Engineer: The target is a GPW/gp25 family protein from an uncultured Rikenella species, and the binder is an antibody Fv.

Target: MSSKTITQIVRLGRKTLEESIRDNIRTILLTSRGEVPFRPRFGLGAERLLGGGMQSLDIAYEVADQLSRYEKRIKVRQVVTTEPEPGRREVAIHYEILSTTELQTLTISNQ

Starting design: VH: QVQLVQSGAEVKKPGESVKVSCKASGYTFTDGYMHWVRQAPGQGLEWMGWIAPKFDLIQYNEKFKGRVTITADKSTSTAYMELSSLRSEDTAVYYCARQYRSDTYWGQGTTVTVSS VL: DIQMTQSPSSLSASVGDRVTITCKASQNISSFLAWYQQKPGKAPKLLISSASSLQSGVPSRFSGSGSGTDFTLTISSLQPEDFATYFCQQNYSMPVTFGQGTKVEIK

Co-folded model of the target and the binder:
């Protein structure tokens, strides 16, 4: 096995961790409550979060609560809700990956 | 019974800072948000920011451009708002307000006067 | 920022009158609007949340309606204790913003 092959595997592993976390955050926040059998509190739902079904003051609290329950590999540092253009709601989640201490931002938006 | 008791009135000069305290009782302090809102004489209400102590999350109104610092001490159930680089237009009554779900409770207000 | 515009800025009415106050948002805020009452020298008091949900302990003569951009607070039969300033607040988008207020004076 060459040195090049080992380096590629390590880079793929690191990419997979960050991608795994981002994918899990999307799943948690965009899954409607009741879609997961036996987990009635799981999820916020895309329409609630992005479609105006939640008031902005509730978003940060509910996002932090969901992620504290279902994504333990991170610490949420900030949640920012904006509407940079009319009809385009964005939720930016700033988090720290606990194992690496790296800071990441995931922005979820409609469209 | 929910109570929010704020620190007393303050008189400041331009360029100084003020730190207003808000001591909470009658509920679980880490539940919900603590807001800071001000009202200049004869004017409407202006939202300054909130803190959610359970998650150590804070959001500021960008209008204040880093002049406001909101903190909470969970051990004393006390929230703080510090406003720096005071100007005469910062003369106002400053309120803390607790919000949890549909419940909203306000402190009595703290008058801050900024004059040369 | 979402601007909240109230009208009228002030009004005079007699006890028993029906009073209507409007609030217009600069963009669609769904139903995420609250109404507050403030008496001189006092902190605001929440009357209505989510455009139409009456808070506990608030008299049934107060009602709210509307969605989208246009909202209305109605006092069906004005009482002497209703002399106050009323204002709306949106909770749809940050920053939280308030209307300028409507002063209700009893004639």
């Amino acid at each position: 096995m060459s040195s090049k092959t080992i380096t590629q595997i390590v880079r793929l592993g690191r990419k997979t961790l960050e991608e795994s976390i981002r994918d899990n955050i999307r799943t948690i926040l965009l899954t409607s409550r009741g879609e997961v059998p036996f987990r009635p509190r799981f999820g916020l739902g895309a329409e609630r979060l992005l479609g105006g079904g939640m008031q902005s003051l509730d978003i940060a609290y509910e996002v932090a609560d969901q992620l504290s329950r279902y994504e333990k590999r991170i610490k949420v540092r900030q949640v920012v809700t904006t509407e940079p253009e009319p009809g385009r709601r964005e939720v930016a989640i700033h988090y720290e990956i606990l194992s690496t201490t790296e800071l990441q931002t995931l922005t979820i938006s409609n469209q | 019974q929910v109570q929010l008791v704020q620190s007393g009135a303050e008189v400041k000069k331009p360029g100084e800072s003020v730190k207003v305290s808000c001591k909470a009782s009658g509920y679980t302090f880490t539940d919900g948000y603590m807001h800071w809102v001000r009202q200049a004489p004869g004017q409407g209400l202006e939202w300054m920011g909130w803190i959610a102590p359970k998650f150590d999350l804070i959001q500021y109104n960008e209008k204040f451009k880093g002049r406001v610092t909101i903190t909470a001490d969970k051990s004393t159930s006390t929230a703080y708002m510090e406003l720096s680089s005071l100007r005469s237009e910062d003369t106002a009554v400053y309120y803390c307000a607790r919000q949890y779900r549909s419940d909203t409770y306000w402190g009595q207000g703290t008058t801050v006067t900024v004059s040369s | 920022d979402i601007q909240m515009t109230q009208s009228p800025s002030s009004l005079s009415a007699s006890v028993g009158d029906r009073v209507t106050i409007t609030c217009k948002a600069s963009q669609n805020i769904s139903s995420f609007l609250a109404w507050y009452q403030q008496k001189p020298g006092k902190a605001p008091k929440l009357l209505i949340s989510s455009a139409s949900s009456l808070q506990s302990g608030v008299p049934s003569r107060f009602s709210g309606s509307g969605s989208g951009t246009d909202f209305t607070l109605t006092i069906s039969s004005l009482q002497p204790e209703d002399f106050a300033t009323y204002f709306c607040q949106q909770n749809y988008s940050m920053p939280v913003t308030f209307g300028q207020g409507t002063k209700v004076e009893i004639k």

How does it sit?

Analyst: All structures and outcomes here are computed, not measured, and numbering runs sequentially along each chain. Heavy-chain Y33, H35, W50 and F55 lie against the target helix spanning L57 to D65. The light chain covers the target's G52 to L57 and reaches its E83 and R89.

Engineer: What does heavy-chain Y100L do? The tyrosine only grazes target Y61.

Analyst: Predicted binding is about the same. Leucine finds no steady contact, so the ring probably contributes little here. The start remains the running best.

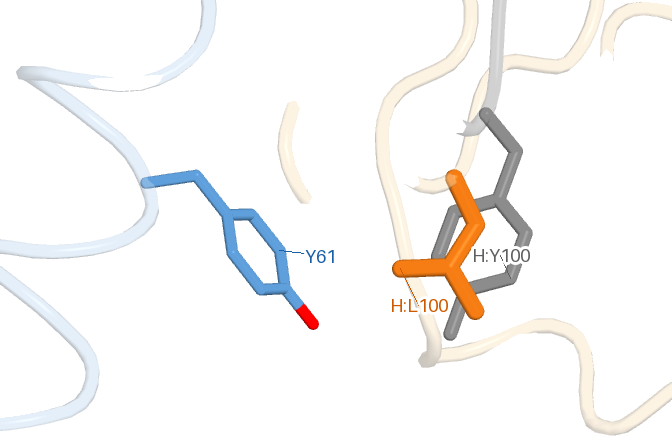
Heavy-chain Y100L near target Y61, with the old side chain gray, the new one orange and target residues blue. These views use one predicted model apiece and draw its polar contacts as dashes; the text goes by what most predictions agree on, which may be fewer bonds.

Engineer: And heavy-chain L57K with Q59M? The leucine brushes target A60, A64 and V76 to Q78, and the glutamine brushes V79.

Analyst: That variant is predicted to bind far more weakly. It has no reliable pose, so the cause is uncertain, though lysine may sit badly near target R77.

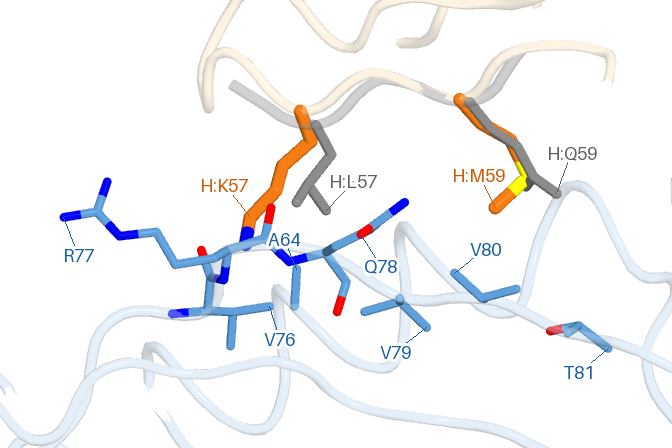
Heavy-chain L57K and Q59M laid onto the earlier pose, near target A64 and V76 to T81.

Engineer: Light-chain F32 rests on target G52 to Q55. What about F32Y?

Analyst: The prediction is weaker binding. Tyrosine hydrogen-bonds to the target's G52 backbone but loses packing on G52 and G53, apparently a poor trade.

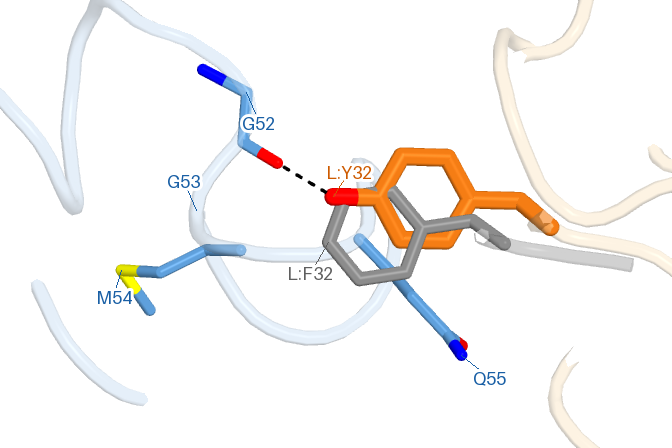
Light-chain F32Y beside target G52 to Q55.

Engineer: Light-chain N91 hydrogen-bonds to target Q55 and S56 and touches L57. How does N91Y fare?

Analyst: It is predicted to bind much more weakly, with no dependable pose. Tyrosine may be too bulky for this close polar fit.

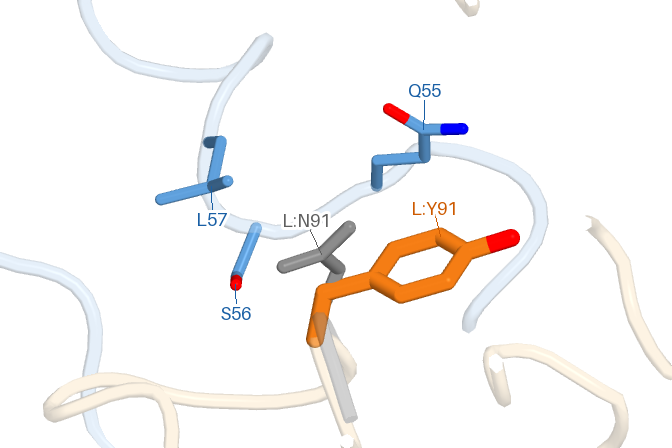
Light-chain N91Y with target Q55, S56 and L57.

Engineer: Suppose light-chain F32Y comes with Y92K. Y92 leans on target E83, and its backbone bonds to R89.

Analyst: Together they leave predicted binding essentially unchanged. K92 makes a salt bridge with target E83 and a backbone bond to S56, though it nears the positive R89. Since F32Y alone loses ground, the lysine seems to compensate. The start stays.

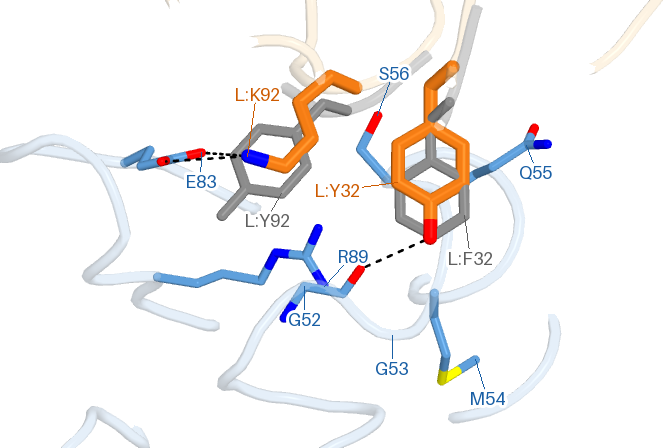
Light-chain F32Y and Y92K with target G52 to S56, E83 and R89.

Engineer: What about heavy-chain Y100R, at that marginal Y61 contact, plus light-chain S50I, where serine touches nothing steadily?

Analyst: This variant is predicted to bind more tightly and becomes the running best. Arginine has no steady contact and isoleucine merely skims target Q55, so the contacts don't explain the gain.

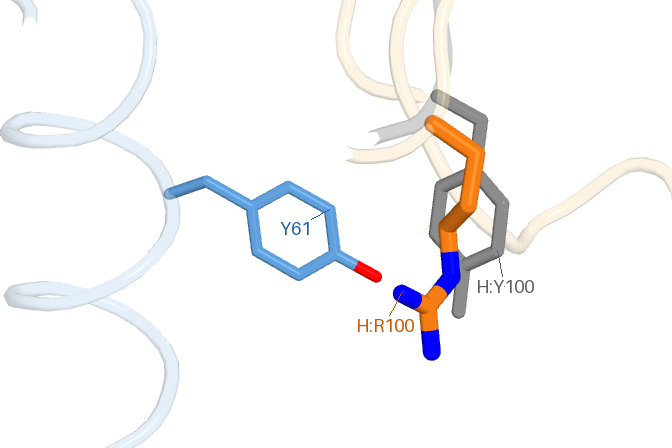
Heavy-chain Y100R near target Y61.

Engineer: Heavy-chain F55 packs against target Y61, A64 and D65. What happens with F55L?

Analyst: Tighter binding is predicted, and the swap is kept. Leucine holds those contacts and adds a backbone bond to target K75. The pose shifts: heavy-chain H35 and W50 lose packing, while heavy-chain T30 and R101 and light-chain N28 gain hydrogen bonds to target Y61, D58 and E83, respectively. The smaller side chain probably lets the antibody settle differently.

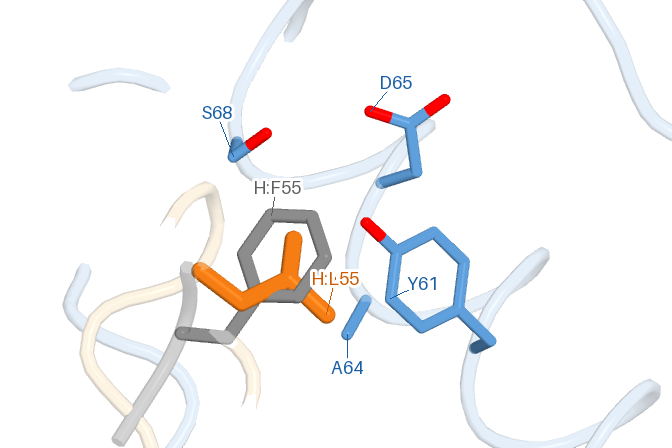
Heavy-chain F55L against target Y61, A64, D65 and S68.

Engineer: Take heavy-chain S102G with light-chain N28R. The serine grazes target Q55 and D58, and the asparagine bonds to E83's backbone.

Analyst: The pair is predicted to bind more tightly, and both carry forward. G102's backbone bonds to target D58, perhaps because glycine allows a closer approach. R28 keeps the backbone bond, forms a salt bridge with E83 and packs on P86. Either swap could account for the gain.

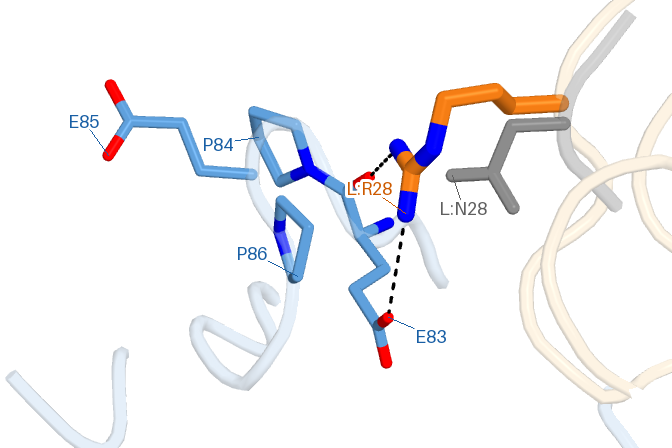
Light-chain N28R beside target E83 to P86.

Engineer: Does light-chain R28K alter things, given those E83 and P86 contacts?

Analyst: Predicted binding hardly moves, and arginine stays. Lysine only brushes target P86, so the salt bridge looks dispensable, although positive charge nearby may still help.

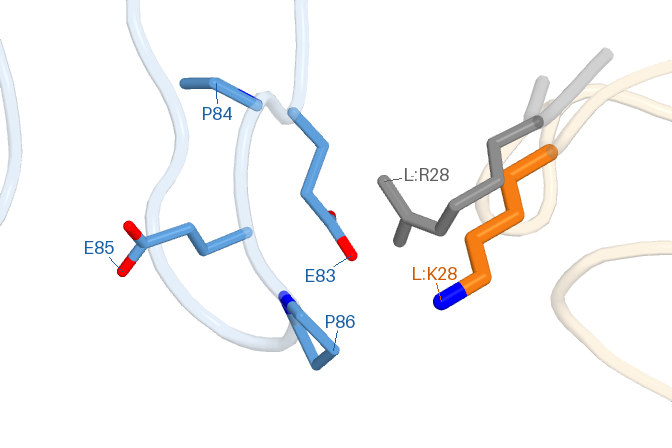
Light-chain R28K beside target E83 to P86.

Engineer: And heavy-chain G102W, where the backbone bonds to target D58?

Analyst: Binding is predicted to be far weaker. Tryptophan packs on target Q55, but the D58 bond goes, the pose shifts, and heavy-chain G32 and Y33 lose their bonds to target Y61. There seems to be no room for such bulk.

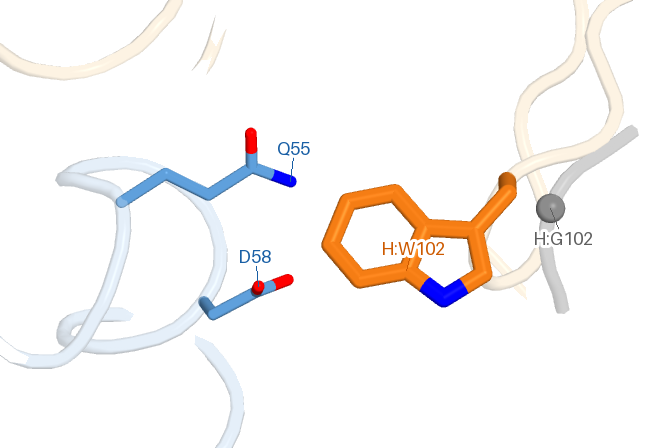
Heavy-chain G102W near target Q55 and D58, with the old binder laid onto the new pose.

Engineer: How about heavy-chain L57I with light-chain F32H? The leucine now touches target R77, and the phenylalanine covers Q55, S56, T81 and R89.

Analyst: This one is predicted to bind more weakly. Isoleucine moves to target V76, histidine retains only S56, and light-chain I50 leaves G53. The smaller, more polar ring plausibly covers too little, but the swaps aren't separated.

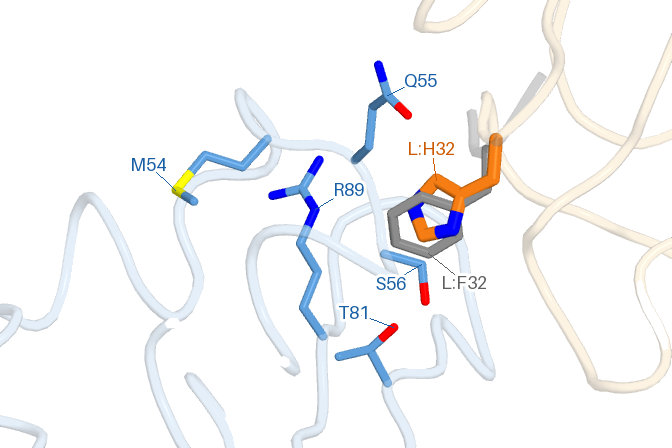
Light-chain F32H with target M54, Q55, S56, T81 and R89.

Engineer: Heavy-chain A52 barely reaches target Y61, while L55 has its helix packing and K75 bond. What do A52N and L55I do?

Analyst: They weaken predicted binding. Asparagine packs on target Y61, but isoleucine only skims A64, S68 and V76, and heavy-chain G32 loses its Y61 bond. Branching next to the backbone may fit this helix poorly.

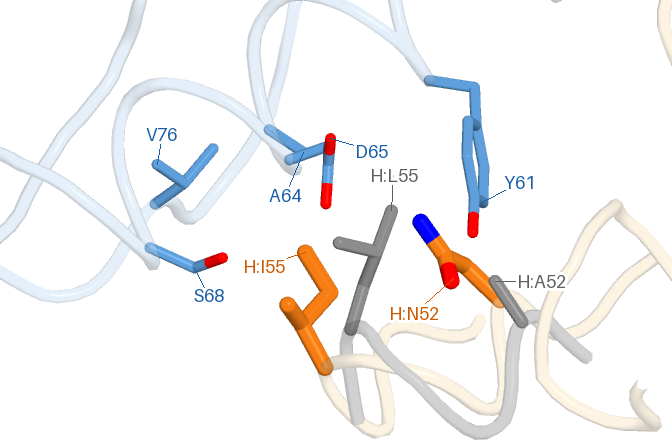
Heavy-chain L55I and A52N near target Y61, A64, D65, S68 and V76.

Engineer: And heavy-chain L55V with G32N, where glycine's backbone bonds to target Y61?

Analyst: Much weaker binding is predicted. Valine keeps the helix packing without the K75 bond, and asparagine has no steady contact. The pose shifts and heavy-chain Y33 loses its bonds to the target's L57 and Y61 backbone. Either swap might be responsible.

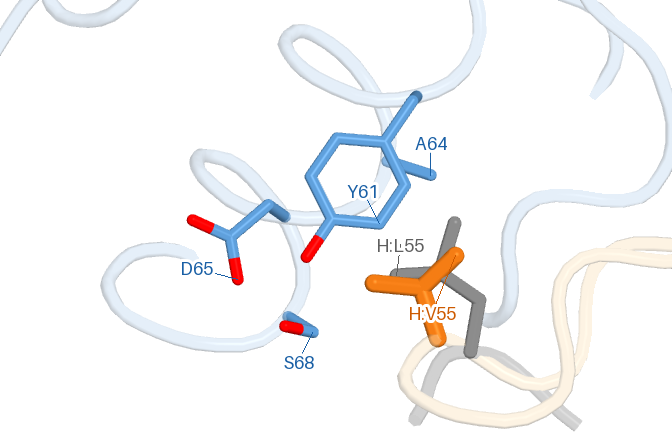
Heavy-chain L55V against target Y61, A64, D65 and S68.

Engineer: Heavy-chain Q99 packs on target L57, and light-chain R28 engages E83 and P86. What about Q99E with R28N?

Analyst: The variant is predicted to bind far more weakly. Glutamate barely meets target Q55 and L57, and asparagine keeps only the E83 backbone bond. Both swaps make the binder more negative, which may be unwelcome near target D58 and E83.

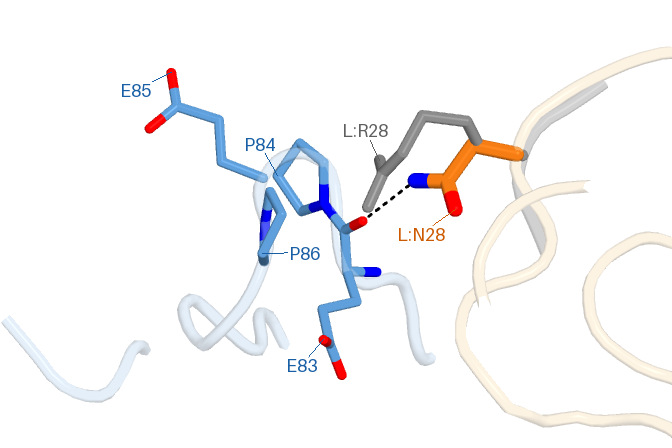
Light-chain R28N beside target E83 to P86.

Engineer: Consider heavy-chain G32S, at the Y61 bond, with light-chain Y92F. That tyrosine now touches target T82 and bonds to E83's backbone.

Analyst: Predicted binding falls sharply. Serine loses the Y61 bond, and phenylalanine packs on target E83 but lacks the hydroxyl to bond with it. Heavy-chain Y33 and light-chain R28 also lose hydrogen bonds, so both sides of the interface seem to loosen.

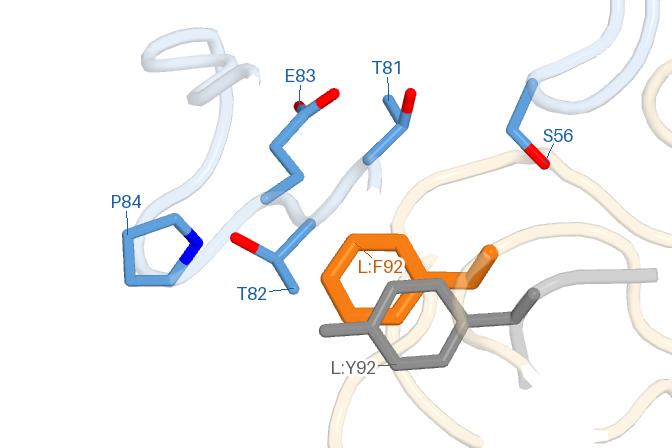
Light-chain Y92F with target S56 and T81 to P84.

Engineer: What of heavy-chain G32Q, again at the Y61 bond, with light-chain S49A, a framework position touching target Q55?

Analyst: They are predicted to bind much more weakly. Both contacts survive, which leaves the drop unexplained. Every replacement of heavy-chain G32 fares badly, hinting that the loop needs glycine, but each comes with another swap.

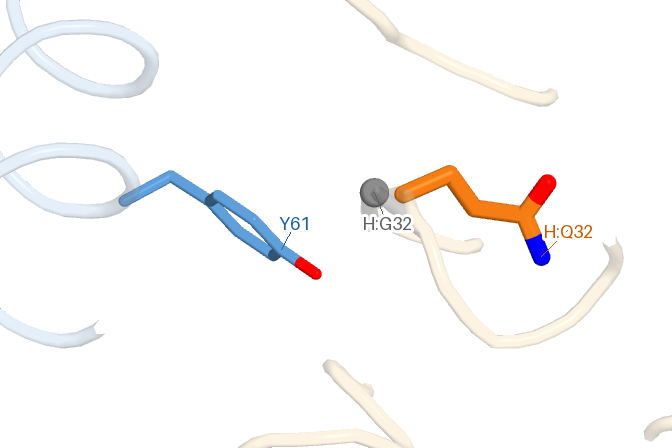
Heavy-chain G32Q near target Y61.

Engineer: Light-chain I50 now lies on target G53, M54 and Q55. And I50L?

Analyst: It makes no real difference to predicted binding. Leucine covers the same residues, suggesting either hydrophobic shape serves. Isoleucine stays.

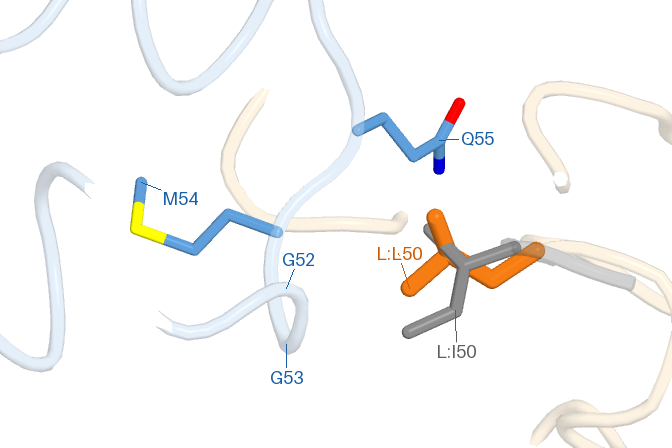
Light-chain I50L against target G52 to Q55.

Engineer: What about heavy-chain H35Y with L55I? Histidine grazes target L57, and leucine holds Y61, A64, D65 and K75.

Analyst: The prediction is far weaker binding. Tyrosine packs on target L57, and isoleucine keeps the K75 bond but trades Y61 for S68. Heavy-chain Y33 loses both bonds to the target backbone, possibly crowded out by the new ring, though neither swap is isolated.

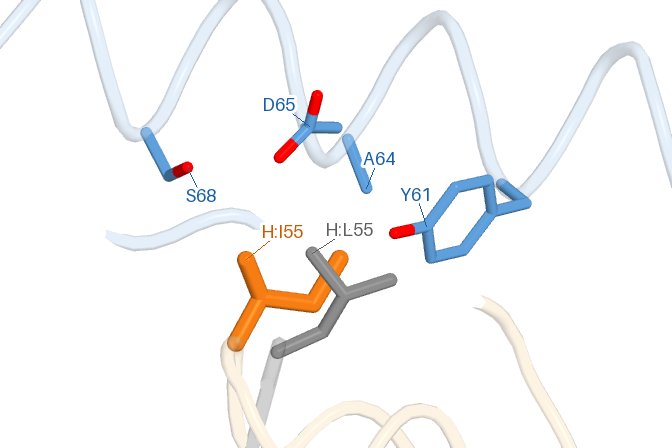
Heavy-chain L55I against target Y61, A64, D65 and S68.

Engineer: Which design is best overall?

Analyst: The one carrying heavy-chain F55L, Y100R and S102G with light-chain N28R and S50I. It is predicted to bind far more tightly than the start, with a confidently modelled interface where heavy-chain R100 now forms a salt bridge with target E62.

Final design: VH: QVQLVQSGAEVKKPGESVKVSCKASGYTFTDGYMHWVRQAPGQGLEWMGWIAPKLDLIQYNEKFKGRVTITADKSTSTAYMELSSLRSEDTAVYYCARQRRGDTYWGQGTTVTVSS VL: DIQMTQSPSSLSASVGDRVTITCKASQRISSFLAWYQQKPGKAPKLLISIASSLQSGVPSRFSGSGSGTDFTLTISSLQPEDFATYFCQQNYSMPVTFGQGTKVEIK

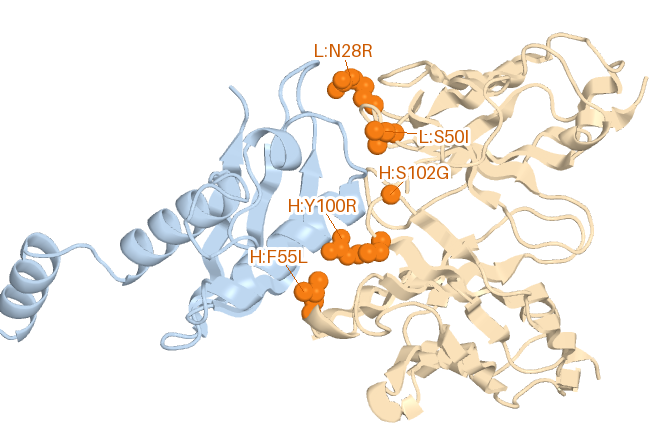
The final complex, with the target pale blue, the binder pale orange and side chains that differ from the start as orange spheres.

Engineer: So what does this target want?

Analyst: Along its L57 to D65 helix, the predictions favor a close heavy-chain fit: Y33 bonding to the target backbone, leucine at 55, glycine at 102 and probably glycine at 32. On the light chain, they favor phenylalanine at 32, asparagine at 91 and isoleucine or leucine at 50 around target G53 to S56, with arginine or lysine at 28 near target E83. They disfavor large aromatics at heavy-chain 102 and light-chain 91. Less certainly, because those swaps come in pairs, they argue against isoleucine or valine at heavy-chain 55 and added negative charge facing the target's acidic residues.